Student: The target is an Nlp family transcriptional regulator from Rhodospirillales.

Target sequence: MALANQHPEDVKAAVRKTGITLTALGIRAGIPGATVRKCLYTPCPKGNRVVADYLGLDLFALWPEWYDRDGNRLSSRSRKTSAARSAGHRQKAAAA

Starting nanobody, numbered sequentially: EVQLVESGGGLVQAGGSLRLSCVASGIILELYMMAWYRQPPGNERDWVATIARERINYADSVKGRFTVSRDNAKNTLYLQMNSLEPEDTATYYCWDVGNRIWGQGTLVTVSS

This is the structural model for those sequences.
Amino acid sequence: MALANQHPEDVKAAVRKTGITLTALGIRAGIPGATVRKCLYTPCPKGNRVVADYLGLDLFALWPEWYDRDGNRLSSRSRKTSAARSAGHRQKAAAA
Amino acid sequence: EVQLVESGGGLVQAGGSLRLSCVASGIILELYMMAWYRQPPGNERDWVATIARERINYADSVKGRFTVSRDNAKNTLYLQMNSLEPEDTATYYCWDVGNRIWGQGTLVTVSS
């Protein structure tokens, strides 16, 4: 069963539908708007976490091709021994 | 005003099935990224699944047992839950990611 990242345009739309731009989100988070835009297409932990936290989702929910369930970046040689933590499920949405 | 109303929860024995519904008003559901979350008694909300357009991702704990679907004509999101286990006991919520709005939740209790 293949896991697929959410399409960049869907993530972009989700942010825009909250009433802000990716550039504005970058400003709020203290990172360049270009980083926020780029992170939708290639793994960028800082940008990815900013977007995920803002949307109230964990990294794995958005980018299972790039992150494991603990929110650690997948590499060609991941050696995660700690299984199934719900750290990425800290629910920003519940605080909103 | 955007409103999400979950339904379909109830008491079911282990191994059973339920289908939850989330009816949306004030948005066209298919245009929004949506998620299912659940909150087990005494615990934080846990992610279950996320859907946008044709892409659906599942938490490993439910993969193969739960299926998300959407009926655009009825503006309704579904969660089909099969092979239910007592650990699936929780209040299930739909989450409108773009509007940052939760539904009221629907309780699912799975008895052993």

Tutor: All the structures and binding effects here come from computation rather than measurement.

Student: Binder N57 in CDR2 hydrogen-bonds to the backbone of target A4 and A61 and rests against P64. What is your best estimate of how N to I at position 57 affects binding?

Tutor: It weakens it, by this estimate. No reliable pose emerges, but isoleucine's side chain cannot make hydrogen bonds, which may explain the loss.

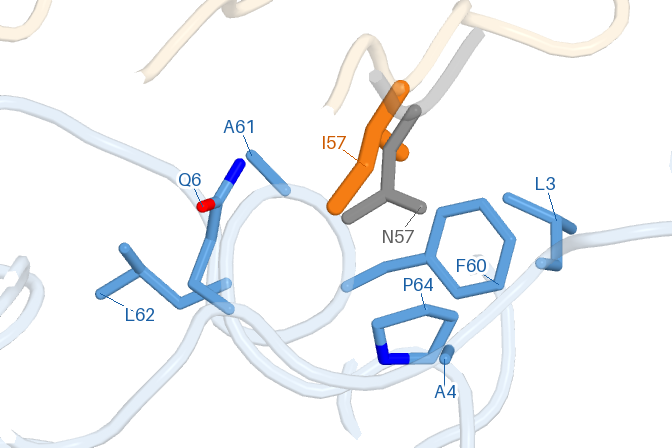
N to I at position 57 near target A4, A61 and P64, with the old side chain gray, the new one orange and target residues blue. The close-ups each come from a single predicted structure, whose polar contacts are dashed; some don't hold up in repeat predictions, and the text doesn't count them.

Student: Binder W95 in CDR3 hydrogen-bonds to the backbone of target L55. Rate W to M at position 95: helps, hurts, or neutral?

Tutor: It is predicted to hurt. Methionine only grazes L55 and lacks tryptophan's ring NH, so the missing hydrogen bond is a likely cause.

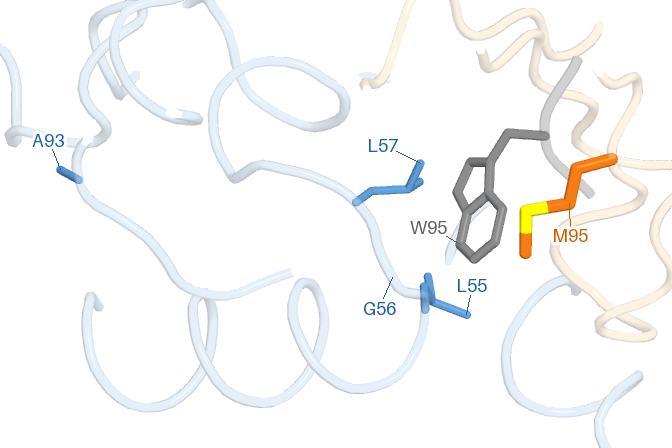
W to M at position 95, near target L55, G56 and L57.

Student: Binder A35 in CDR1 just brushes target L57. What is your verdict on A to E at position 35?

Tutor: A major hindrance, in the prediction, with no dependable pose. A larger, charged side chain probably fits poorly beside that leucine.

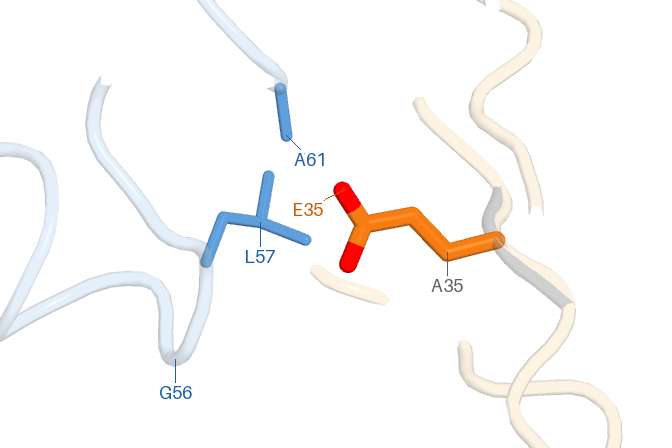
A to E at position 35, overlaid on the earlier pose, near target G56, L57 and A61.

Student: Binder Y58 in CDR2 makes only glancing contact with target F60. How does Y to N at position 58 compare with the running best?

Tutor: It falls short in predicted affinity, and its placement is uncertain. So faint a contact explains little; the ring may instead support the nanobody's own structure.

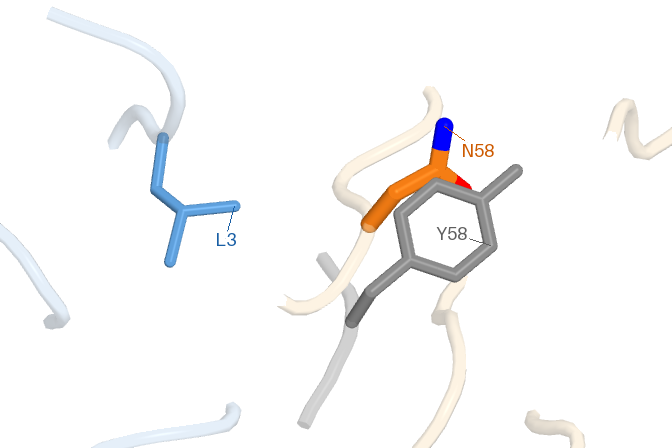
Y to N at position 58, near target L3.

Student: Binder L31 in CDR1 makes a backbone hydrogen bond to target K17. With L to D at position 31, would binding get stronger?

Tutor: Yes, it is expected to, and this becomes the running best. D31 keeps that bond. Elsewhere, binder Y37 trades its hydrogen bond to target G56 for bonds to D58, and binder T50 settles against target Q6. Binder R53 loses its salt bridge to target D10, and binder N57 leaves target P64. A negative charge near K17 may help, though no salt bridge appears there.

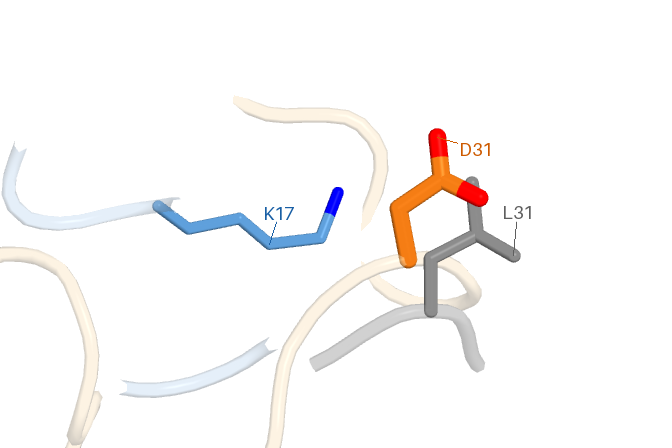
L to D at position 31, near target K17.

Student: Binder N57 now hydrogen-bonds to target Q6 as well as the A4 and A61 backbone. Does N to S at position 57 strengthen, weaken or preserve binding?

Tutor: It weakens it greatly, by this estimate, leaving no trustworthy pose. In this design, the shorter serine may be unable to span those partners.

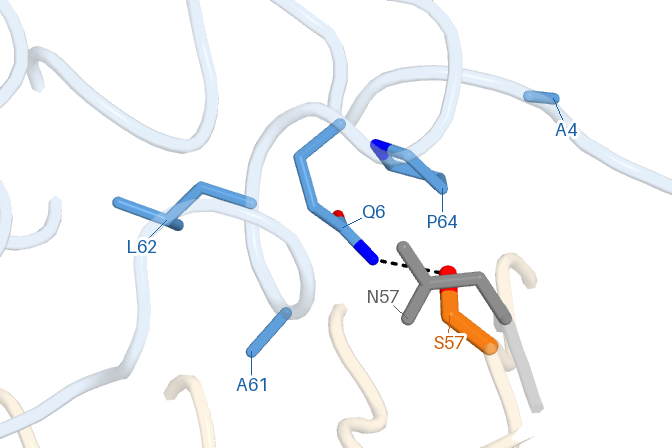
N to S at position 57, near target A4, Q6 and A61.

Student: Binder E54 in CDR2 lies against target H7 and D10, and its backbone hydrogen-bonds to D10. How do you rate E to I at position 54?

Tutor: It helps in the model and joins D31 in the running best. Isoleucine keeps the same contacts, although hydrogen bonds from binder D31 to target K17 and binder T50 to target A61 disappear. The gain plausibly comes from removing a negative charge beside the acidic D10.

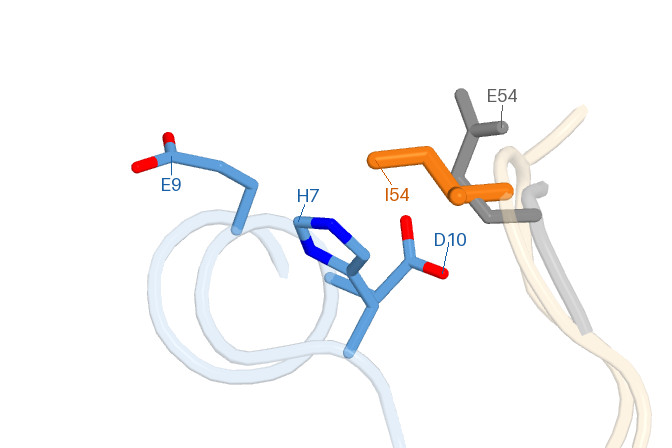
E to I at position 54, near target H7, E9 and D10.

Student: Binder R100 in CDR3 leans on target Y54 and hydrogen-bonds to its backbone. Is R to N at position 100 a help, a hindrance, or neither?

Tutor: A large predicted hindrance. Asparagine merely skims target A96, and binder W95 loses its bond to target L55. The new side chain seems too short to reach Y54.

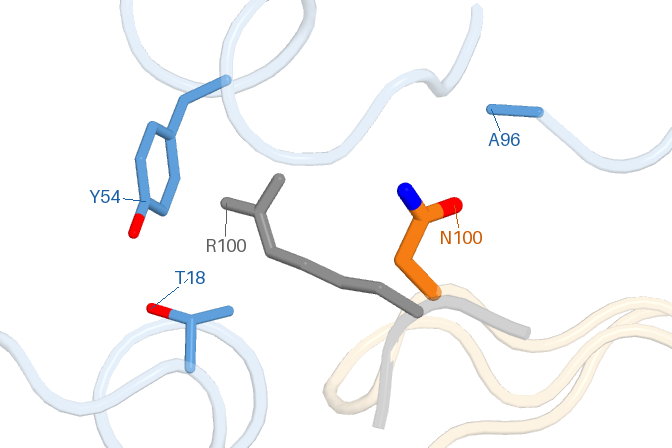
R to N at position 100, with target T18, Y54 and A96.

Student: Binder V97 in CDR3 nestles against target L55 and L57. How does V to F at position 97 compare with the running best?

Tutor: Its computed affinity falls far short, and no convincing pose is found. Phenylalanine is hydrophobic too, so its bulk is the likelier problem.

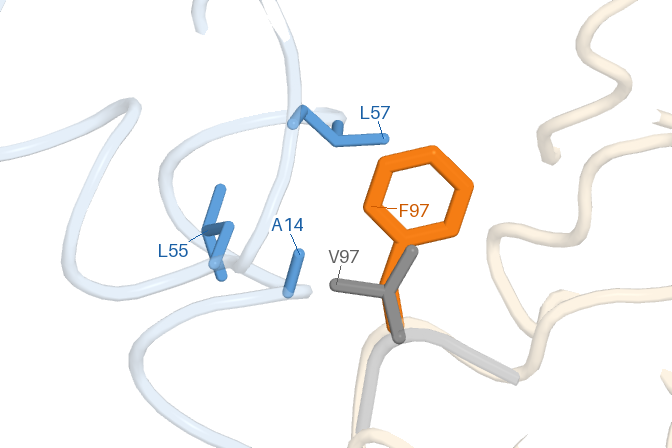
V to F at position 97, near target A14, L55 and L57.

Student: If that same valine, against those two leucines, underwent V to W at position 97, would binding get stronger?

Tutor: No, it is predicted to weaken sharply, again without a reliable pose. Both aromatic results suggest that space here is tight.

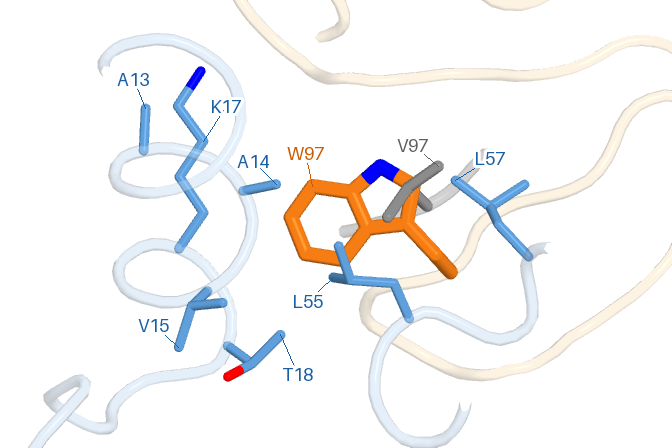
V to W at position 97, near target A14, T18, L55 and L57.

Student: Binder Y32 in CDR1 rests on target K17, while binder N57 still bonds to target A4, A61 and Q6. What is your estimate for Y to N at position 32 together with N to S at position 57?

Tutor: Binding strengthens, by this estimate, and both mutations enter the running best. N32 stays against K17 and adds a hydrogen bond to it. S57 touches A4 and keeps the Q6 bond, but gives up both backbone bonds. Binder T50 regains its bond to target A61, and binder R53 its salt bridge to target D10, perhaps compensating. Serine fared badly before I54 and N32 were present, so context appears to matter, and neither mutation can take the credit alone.

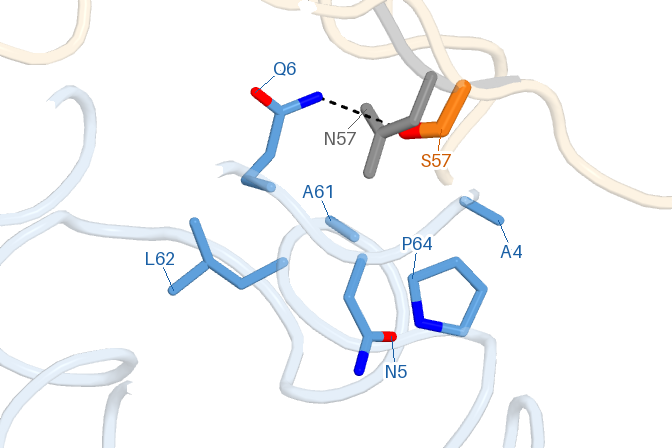
N to S at position 57, near target A4, Q6 and A61.

Student: Binder G98 in CDR3 lightly touches target A14, K17 and T18. Binder R100 contacts target T18 and Y54, hydrogen-bonding to the tyrosine's backbone and side chain. Can you rate G to N at position 98 with R to L at position 100?

Tutor: The pair hurts badly in the prediction. N98 meets K17, and L100 sits against target T18 and L55, but the Y54 bonds vanish. Binder D31 gains a salt bridge to K17, while binder N32 loses its packing there. Losing arginine may be responsible, though the glycine change could also contribute.

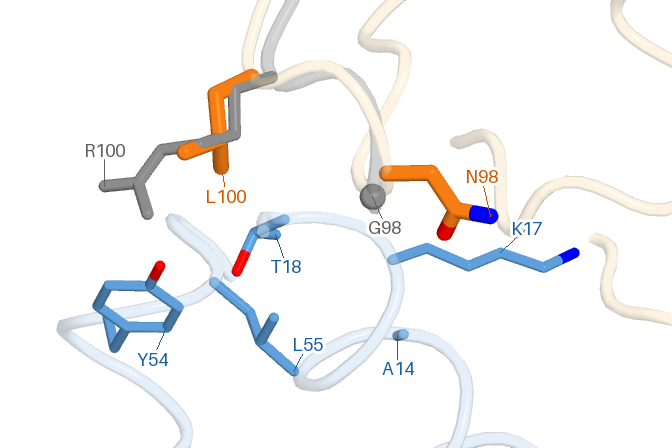
G to N at position 98 and R to L at position 100, near target K17, T18, Y54 and L55.

Student: Binder V97 still sits against target L55 and L57. What is your verdict on V to P at position 97?

Tutor: Neither help nor hindrance, really, in the model, so valine stays. Proline touches both leucines, and new hydrogen bonds link binder W95 and G98 to the backbone of target G56 and T18, respectively. A compact nonpolar residue seems to be enough here.

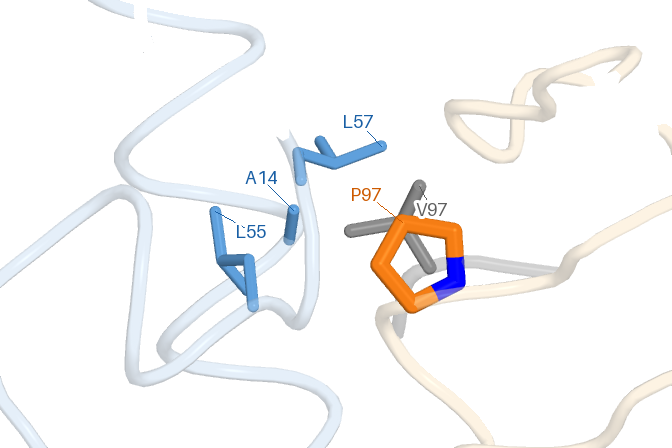
V to P at position 97, near target A14, L55 and L57.

Student: Binder T50 in CDR2 contacts target Q6 and hydrogen-bonds to the A61 backbone. How does T to H at position 50 compare with the running best?

Tutor: It falls far below in predicted affinity, with no credible pose. Histidine can hydrogen-bond, but its ring is probably too large for this spot.

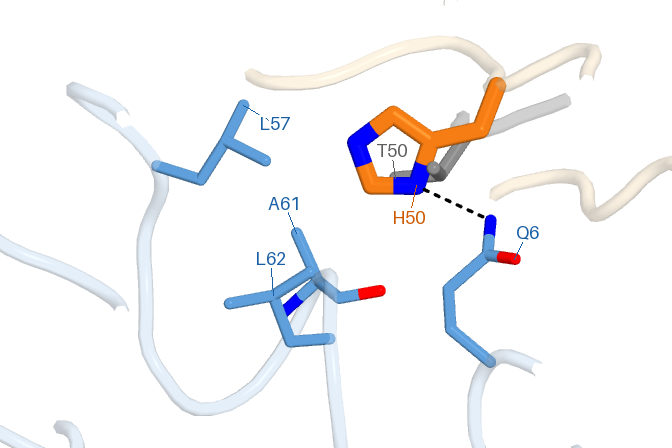
T to H at position 50, near target Q6, A61 and L62.

Student: Binder S57 touches target A4 and hydrogen-bonds to Q6. Would S to L at position 57 make binding stronger?

Tutor: No, it is expected to weaken. Leucine lies along target A4, N5 and Q6 but loses the hydrogen bond, and binder T50 and M33 slip off target Q6 and L62, respectively. As with isoleucine, a nonpolar side chain seems ill suited to these polar partners.

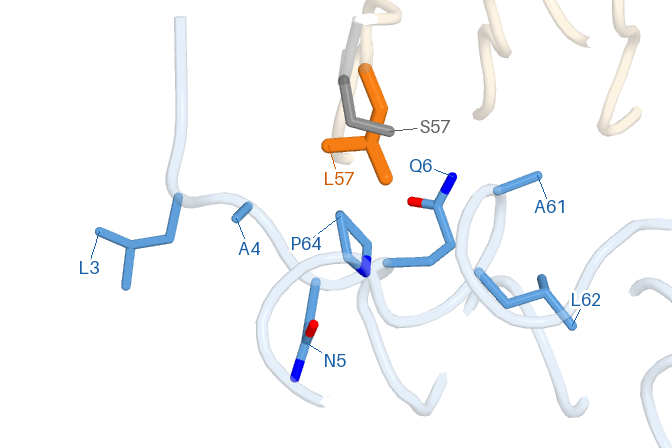
S to L at position 57, near target A4, N5 and Q6.

Student: Binder R100 still lies against target T18 and hydrogen-bonds to Y54. What is your estimate for R to I at position 100?

Tutor: It weakens binding greatly, by this estimate. Isoleucine holds no lasting target contact, and binder Y37 and T50 lose hydrogen bonds to target D58 and A61. Arginine's combination of reach and hydrogen bonding is probably what each replacement lacks.

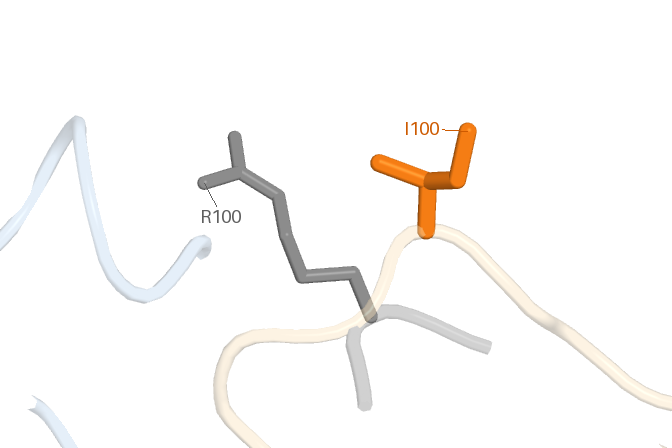
R to I at position 100, with the old binder overlaid on the new pose and no target residue close enough to draw.

Student: Which design is best overall, and what does this target want?

Tutor: The best carries L to D at position 31, Y to N at position 32, E to I at position 54 and N to S at position 57. Its predicted binding is far better than the start's, and its modelled interface is confident.

Final sequence: EVQLVESGGGLVQAGGSLRLSCVASGIILEDNMMAWYRQPPGNERDWVATIARIRISYADSVKGRFTVSRDNAKNTLYLQMNSLEPEDTATYYCWDVGNRIWGQGTLVTVSS

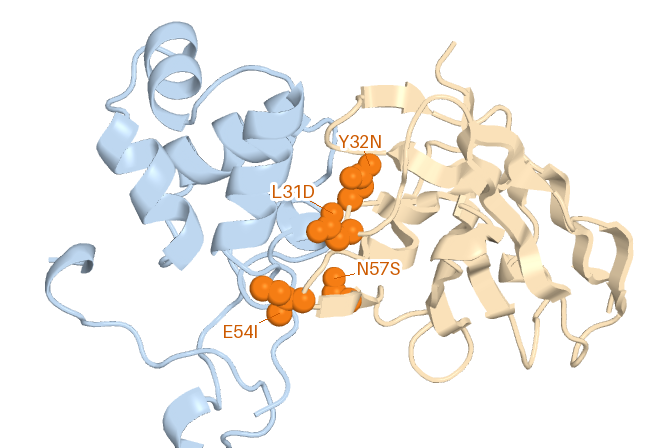
The whole final complex, with the target pale blue, the binder pale orange and side chains that differ from the start as orange spheres.

Tutor: In CDR3, the predictions favor hydrogen-bonding W95 and R100 toward target L55 and Y54, with compact valine or proline at 97 against target L55 and L57. In CDR2, they favor small, polar T50, uncharged I54 beside target D10, and a polar residue at 57, with serine favored only in the design that also has N32 and I54. Near target K17, they favor aspartate at binder 31.

Binder M33, Y37, W47 and R53 also carry the modelled interface, meeting target V11, D58, F60 and D10 respectively, though none is varied here. The predictions argue against rings as bulky as those tried at binder 50 and 97, glutamate at 35, nonpolar residues at 57, and giving up W95, Y58 or R100.